# Editing a minibinder against a DUF86 domain-containing protein

The target was a DUF86 domain-containing protein from Geminocystaceae.

Target sequence: MTKRELKDYLEDILETLLIIETFTDDLIFDSFVNDTKTLFAINHAIERIGEATKNIPENIRIKYPHIKWKGLSGMRDKIIHYYFGINYQIVWDTITIDLPILKPVIEDIMKNL

Starting binder sequence: MPLTRKERRDQAARNLADAEAQLKAFSDFREAMGGQFSPEILGYIDRKMARLRRIKAEAERIL

This is the structural model for those sequences.
């Protein structure tokens, strides 16, 4: 993977994280579980981020041990695998903890390319 | 329809638990990794934590 290819993946991840942030900045759990349209959009964006983070090399991942890299790569399976539905608590923890913590890491990776 | 007093307290309790969990995660992350981040990145983290402290304080006021 070239440095340019990696930069493109990181920019795609960051753009998607920014979109999720606009959906979630003023959100509380009770509103989240009752907003079907926003929920579908967020889940789609989470799946996209999970796939894109697979492109981040191990030699970069080891520099950021607080990121649960395997958990990010498997987010689609965790969200969908909960039979017939979305596990609202897993999605909520993802958008309120995991992704907001990922954002500064992606920015730091991009600065150090 | 307005929430009952019980429903308001139940929602505040969930908001408090959520804010405390998020604050712990951001605080642990900032402590572990913050030394390598730029001022702009640290500012983002600190703004997220400040918002969570406001949510926590509001929830505590209701409870």
């Amino acid at each position: 993977m070239t440095k340019r290819e990696l930069k493109d993946y990181l920019e795609d991840i960051l753009e998607t994280l920014l979109i999720i942030e606009t959906f979630t900045d003023d959100l509380i759990f009770d509103s989240f579980v009752n907003d079907t349209k926003t929920l579908f959009a967020i889940n789609h964006a989470i799946e996209r981020i999970g796939e894109a983070t697979k492109n981040i090399p191990e030699n970069i991942r080891i520099k950021y041990p607080h990121i649960k890299w395997k958990g990010l790569s498997g987010m689609r399976d965790k969200i969908i695998h909960y039979y017939f539905g979305i596990n609202y608590q897993i999605v909520w923890d993802t958008i309120t903890i995991d992704l907001p913590i990922l954002k500064p890491v992606i920015e730091d990776i991009m600065k150090n390319l | 329809m307005p929430l009952t007093r019980k429903e308001r307290r139940d929602q505040a309790a969930r908001n408090l638990a959520d804010a405390e969990a998020q604050l712990k995660a951001f605080s642990d992350f900032r402590e572990a990794m913050g030394g390598q981040f730029s001022p702009e990145i640290l500012g983002y983290i600190d703004r997220k934590m400040a918002r969570l402290r406001r949510i926590k304080a509001e929830a505590e006021r209701i409870l």

Binding was never measured, and every structure and outcome described here was computed.

## The first helix and the loop

Round 1 placed serine in place of the binder's Asp18, which hydrogen-bonded to and lay against target Trp92, and histidine in place of Phe26, which rested on target Pro100 and Ile101. Predicted binding was weaker than for the starting design, which remained the baseline. Ser18 kept only the hydrogen bond, and His26 merely grazed target Thr96 and Pro100. The polar ring probably covered this nonpolar surface less well, although both edits gave up packing.

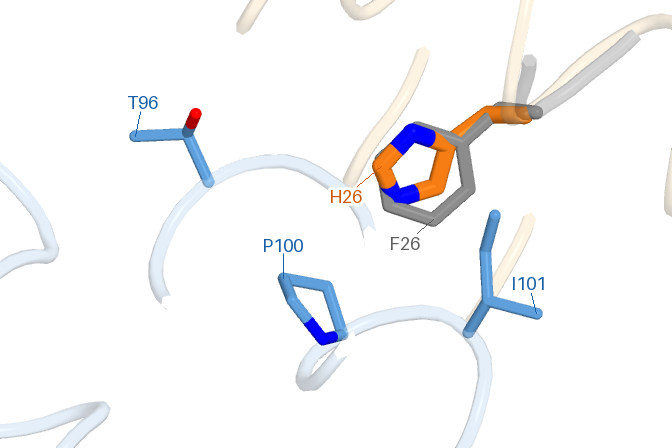
Histidine in place of Phe26 near target Thr96, Pro100 and Ile101, with the old side chain gray, the new one orange and target residues blue. Dashes in these pictures mark polar contacts in a single prediction; the description keeps to bonds found in a majority of the models.

Round 2 introduced aspartate in place of Asn15, arginine in place of Phe37 and leucine in place of Lys48. The old residues had, respectively, brushed target Ile28, packed against target Asp108, and formed salt bridges with target Glu21 and Asp25. By the model, the variant was far less likely to bind. It had no reliable placement from which to read contacts, but leucine could not have maintained the salt bridges.

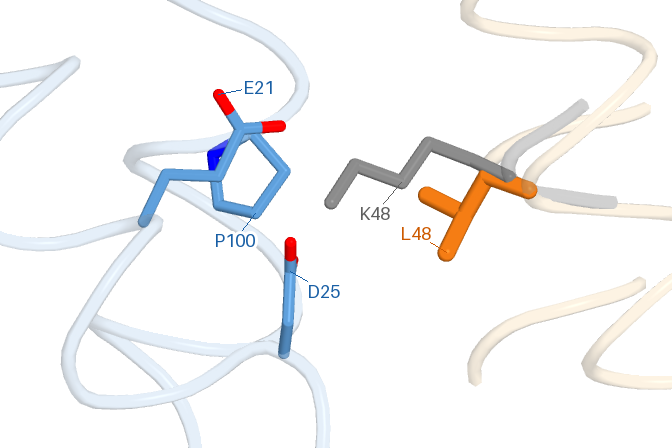
Leucine in place of Lys48, overlaid on the baseline pose, with target Glu21, Asp25 and Pro100.

Round 3 combined histidine in place of Gln11, isoleucine in place of Asp18 and tyrosine in place of Phe37. Gln11 had touched target Ile28 and hydrogen-bonded to Asp30, while Asp18 and Phe37 met target Trp92 and Asp108. The modelled interface deteriorated sharply, leaving no dependable pose. Isoleucine's side chain cannot hydrogen-bond to Trp92, which may have contributed.

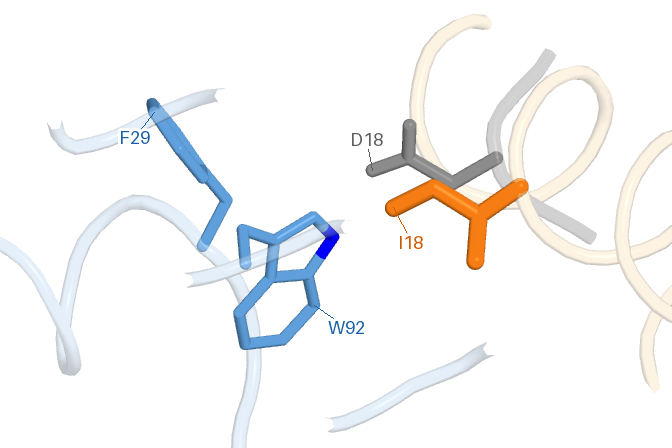
Isoleucine in place of Asp18, with target Phe29 and Trp92.

In round 4, histidine stood in place of the binder's Phe29, which packed on target Ile101, Pro104 and Val105, and tryptophan in place of Phe37, beside target Asp108. Predicted binding was much weaker, and the model could not settle on a complex. A polar ring on the hydrophobic patch and extra bulk in the loop were both plausible causes.

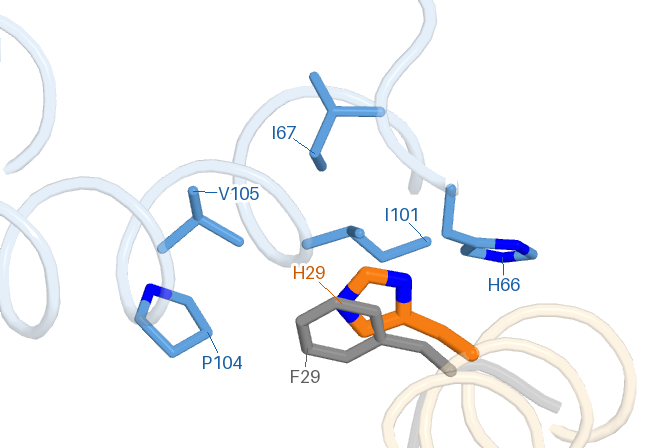
Histidine in place of the binder's Phe29, with target His66, Ile101, Pro104 and Val105.

Round 5 tested valine in place of Ala32, which lay against target His66, and tyrosine in place of Glu40, the salt-bridge partner of target Lys111. This design was far less likely to bind, according to the model. Its position on the target was uncertain. Tyrosine removed a charge pair, and the branched valine may have suited the helix less well than alanine.

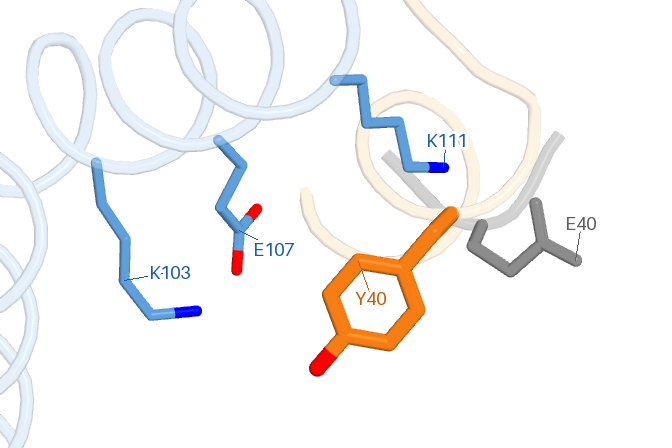
Tyrosine in place of Glu40, overlaid on the baseline pose, with target Lys103, Glu107 and Lys111.

Round 6 paired aspartate in place of Asn15, at the edge of target Ile28, with proline in place of the binder's Phe29, which covered target Ile101, Pro104 and Val105. A large deterioration of the modelled interface followed, and no credible pose emerged. Proline removed the aromatic ring and, lacking a backbone amide hydrogen, probably disturbed the helix.

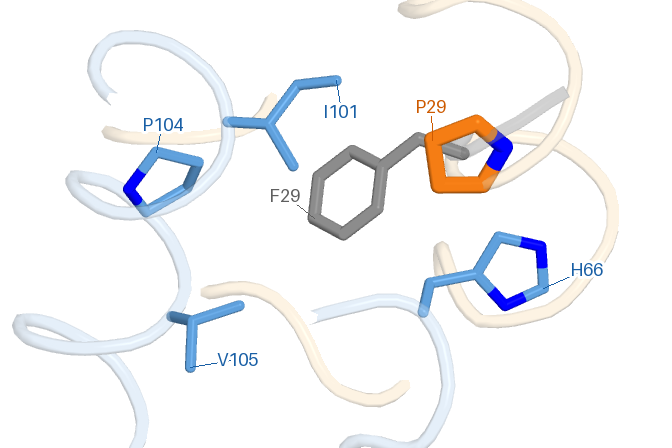
Proline in place of the binder's Phe29, overlaid on the baseline pose, with target His66, Ile101, Pro104 and Val105.

## Position 48 and the hydrophobic patch

Round 7 used proline in place of Ala25, leucine in place of Phe26 and methionine in place of Lys48. Ala25 had grazed target Ile97 and Ile101, Phe26 had covered Pro100 and Ile101, and Lys48 had paired with Glu21 and Asp25. Predicted binding became much weaker, with no trustworthy arrangement of the chains. A distorted helix, reduced packing or the missing charge could each have been responsible.

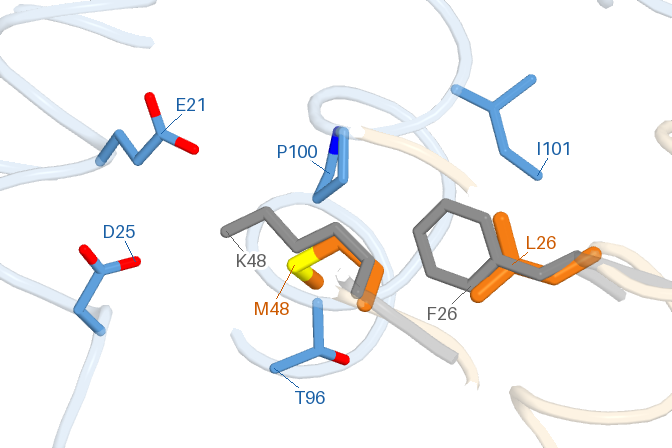
Methionine in place of Lys48 and leucine in place of Phe26, overlaid on the baseline pose, with target Glu21, Asp25, Pro100 and Ile101.

Round 8 brought threonine in place of Asn15, threonine in place of Ala21 and arginine in place of Lys48. The first two positions lightly touched target Ile28 and Ile97, and the lysine bridged target Glu21 and Asp25. Predicted binding was stronger, and all three edits entered the baseline. The threonines remained peripheral, whereas Arg48 kept the Glu21 salt bridge and exchanged the Asp25 bridge for packing on Pro100. Its longer side chain appeared able to serve both acidic and nonpolar surface, though this round did not isolate it.

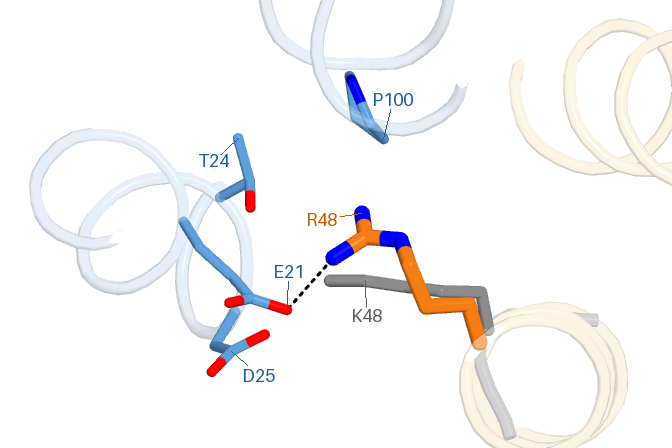
Arginine in place of Lys48, with target Glu21, Thr24, Asp25 and Pro100.

Round 9 set arginine in place of Asp18, tyrosine in place of Phe29 and lysine in place of Arg48. In the baseline, Asp18 hydrogen-bonded to target Trp92, the binder's Phe29 touched target His66, Ile101, Pro104 and Val105, and Arg48 met target Glu21 and Pro100. The modelled interface deteriorated greatly. Arg18 lay against the target's Phe29 and Trp92 without the hydrogen bond, and Lys48 traded Pro100 for Asp25. Tyr29 retained only Ile101, suggesting that its hydroxyl fitted the hydrophobic patch poorly.

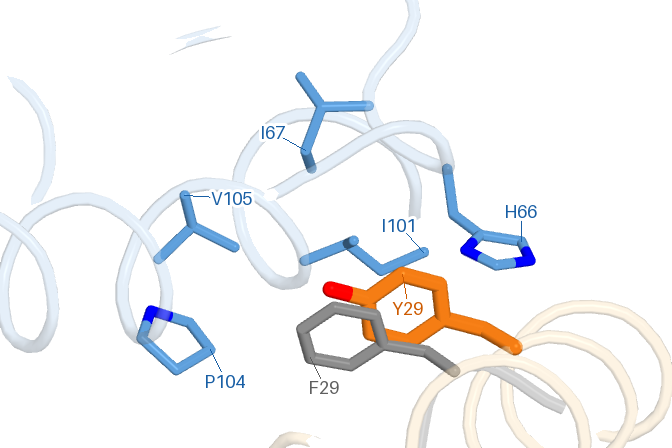
Tyrosine in place of the binder's Phe29, with target His66, Ile101, Pro104 and Val105.

Round 10 joined glutamine in place of Ala25, which skimmed target His66, Ile97 and Ile101, with lysine in place of Arg48, the partner of target Glu21 and Pro100. The model rated this variant less likely to bind. Gln25 packed on Ile97, and Lys48 bridged both Glu21 and Asp25 but left Pro100. That packing may have been worth more than the extra salt bridge, although the binder's Asp18 also came close to the like-charged target Asp93.

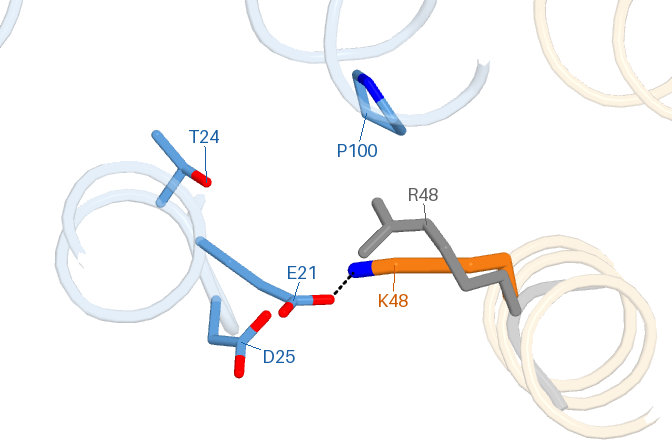
Lysine in place of Arg48, with target Glu21, Thr24, Asp25 and Pro100.

Round 11 had histidine in place of Phe26, over target Pro100 and Ile101, and phenylalanine in place of Ile45, on target Pro104. The result was weaker predicted binding. His26 again made only glancing contacts. Phe45 still reached Pro104, but the binder's Phe29 no longer did, and Arg48 lost its salt bridge to target Glu21. The larger ring may have displaced its neighbours.

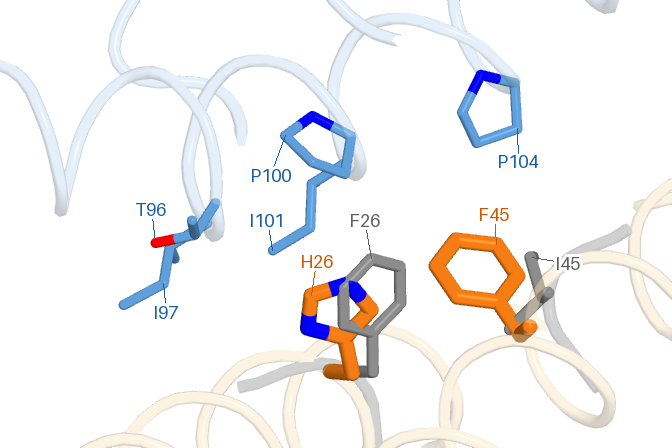
Histidine in place of Phe26 and phenylalanine in place of Ile45, with target Thr96, Ile97, Pro100, Ile101 and Pro104.

Round 12 examined valine in place of Thr15, barely in reach of target Ile28, and leucine in place of the binder's Phe29, which contacted target His66, Ile101, Pro104 and Val105. Binding was predicted to be much weaker. Val15 stayed marginal, and Leu29 kept its partners except Val105. Elsewhere, Gln11 lost its hydrogen bond to target Asp30 and Arg48 left target Pro100. Hydrophobicity alone seemed insufficient at position 29, where the reach and shape of phenylalanine probably mattered.

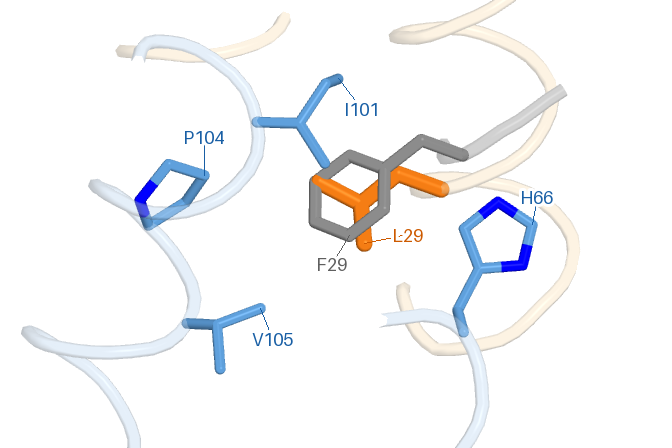
Leucine in place of the binder's Phe29, with target His66, Ile101, Pro104 and Val105.

## The second helix and its surroundings

Round 13 comprised tryptophan in place of Asp18, histidine in place of Ile45 and asparagine in place of Arg51. These residues had hydrogen-bonded to target Trp92, packed on Pro104 and grazed Asp25, respectively. By the model, binding became far less likely, and no pose could be trusted. Crowding near Trp92 or added polarity over Pro104 might have explained this.

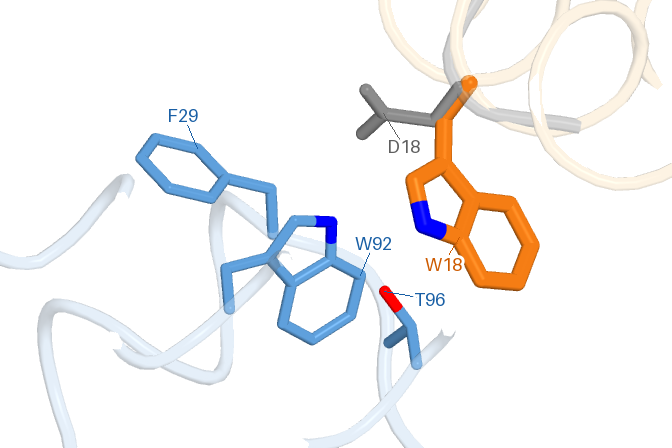
Tryptophan in place of Asp18, overlaid on the baseline pose, with target Phe29, Trp92 and Thr96.

Round 14 put leucine in place of Glu20, which had no consistent target contact, and glycine in place of Tyr44, which lay on target Lys103 and Pro104. The modelled interface improved, and both edits were carried into the baseline. Neither new residue touched the target steadily, but Phe37 gained target Pro104 and Ala32 regained target His66, while Gln11 lost its hydrogen bond to target Asp30. Removing the tyrosine may have let the loop settle closer, though an effect of Leu20 on the binder's fold could not be excluded.

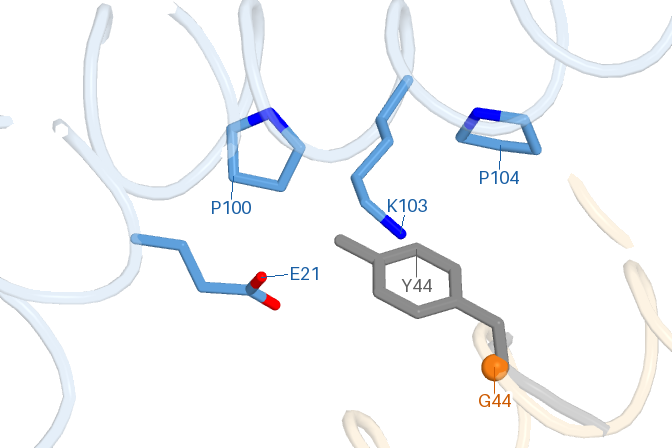
Glycine in place of Tyr44, with target Glu21, Pro100, Lys103 and Pro104.

Round 15 substituted tyrosine in place of Ile41, valine in place of Arg48 and tyrosine in place of Arg51. Ile41 had packed against target Pro104, Glu107 and Asp108, Arg48 against Glu21 and Pro100, and Arg51 had formed a salt bridge with Asp25. Predicted binding was far weaker, and the binder found no convincing position. Removing both positive charges opposite the acidic pair was a likely cause, possibly compounded by bulk at position 41.

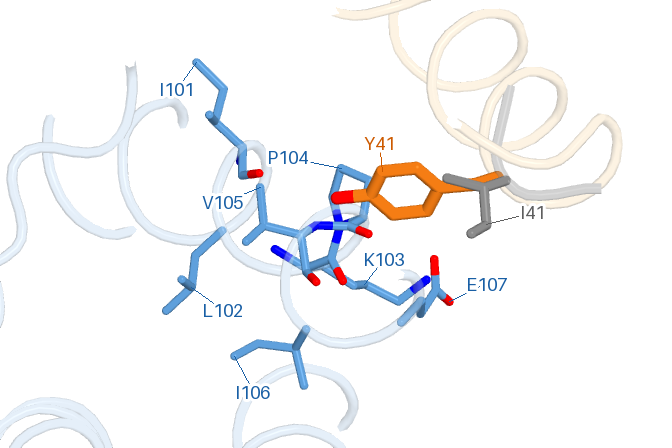
Tyrosine in place of Ile41, overlaid on the baseline pose, with target Lys103, Pro104, Val105 and Glu107.

Round 16 altered the loop, with lysine in place of Phe37, which touched target Pro104 and Asp108, and glutamine in place of Ser38, which touched target Lys111. The modelled interface deteriorated. Neither replacement held a steady contact, and Gln36 lost its hydrogen bond to Asp108. The lysine formed no salt bridge despite the nearby acid, suggesting that the loop relied on packing.

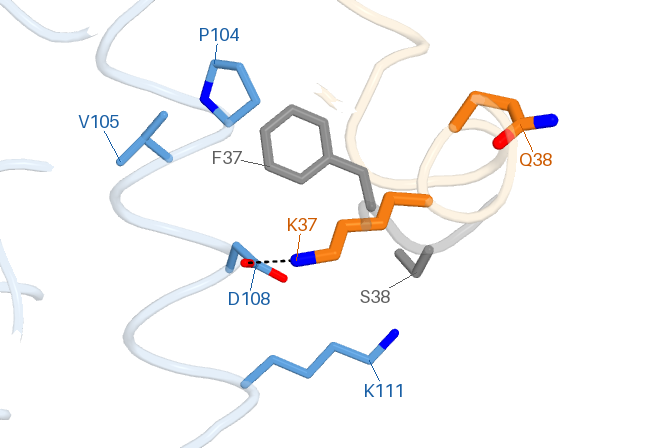
Lysine in place of Phe37 and glutamine in place of Ser38, with target Pro104, Val105, Asp108 and Lys111.

Round 17 tried histidine in place of Gln22, which rested on target Thr96 and Ile97, and asparagine in place of Ile41, which met target Pro104, Glu107 and Asp108. The variant was less likely to bind, by the model. His22 kept its packing and added a hydrogen bond to Thr96, but Asn41 retained only Glu107, and Ile45 also left Pro104. The lost nonpolar contact probably outweighed the new bond.

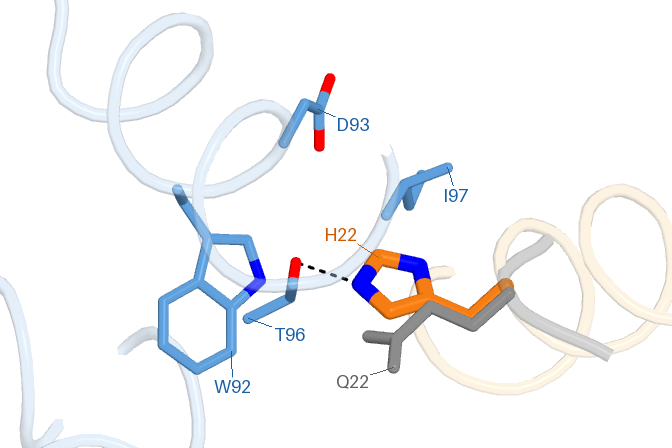
Histidine in place of Gln22, with target Trp92, Asp93, Thr96 and Ile97.

## The assembled interface

The best design was the baseline from round 14, carrying Thr15, Leu20, Thr21, Gly44 and Arg48. Its interface was modelled with confidence, and its predicted binding was stronger than that of the starting design.

Final binder sequence: MPLTRKERRDQAARTLADALTQLKAFSDFREAMGGQFSPEILGGIDRRMARLRRIKAEAERIL

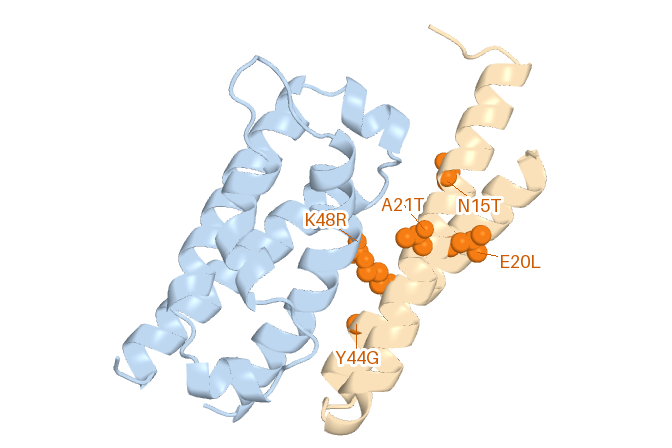
The final complex, with the target pale blue, the binder pale orange and side chains that differ from the start as orange spheres.

## What the target wants from a binder

Because edits always came in combination, preferences at single positions remained inferences. The predictions favored close nonpolar packing over target Pro100, Ile101, Pro104 and Val105, supplied by phenylalanines at binder positions 26, 29 and 37 and isoleucines at 41 and 45. Every variant replacing one of these fared worse, most severely and consistently at position 29.

Opposite target Glu21 and Asp25, the model favored positive charge at binder positions 48 and 51, with arginine at 48 also covering Pro100. Supporting contacts joined binder Arg14 to target Asp30, Asp18 to Trp92, Gln22 to Thr96 and Ile97, Met33 to Tyr64 and His66, and Gln36 to Asp108. Position 44 did not need a large side chain.

The predictions argued against polar or bulkier residues on the hydrophobic patch, proline within the first helix, neutral residues at position 48, and trading established packing for an extra hydrogen bond or salt bridge.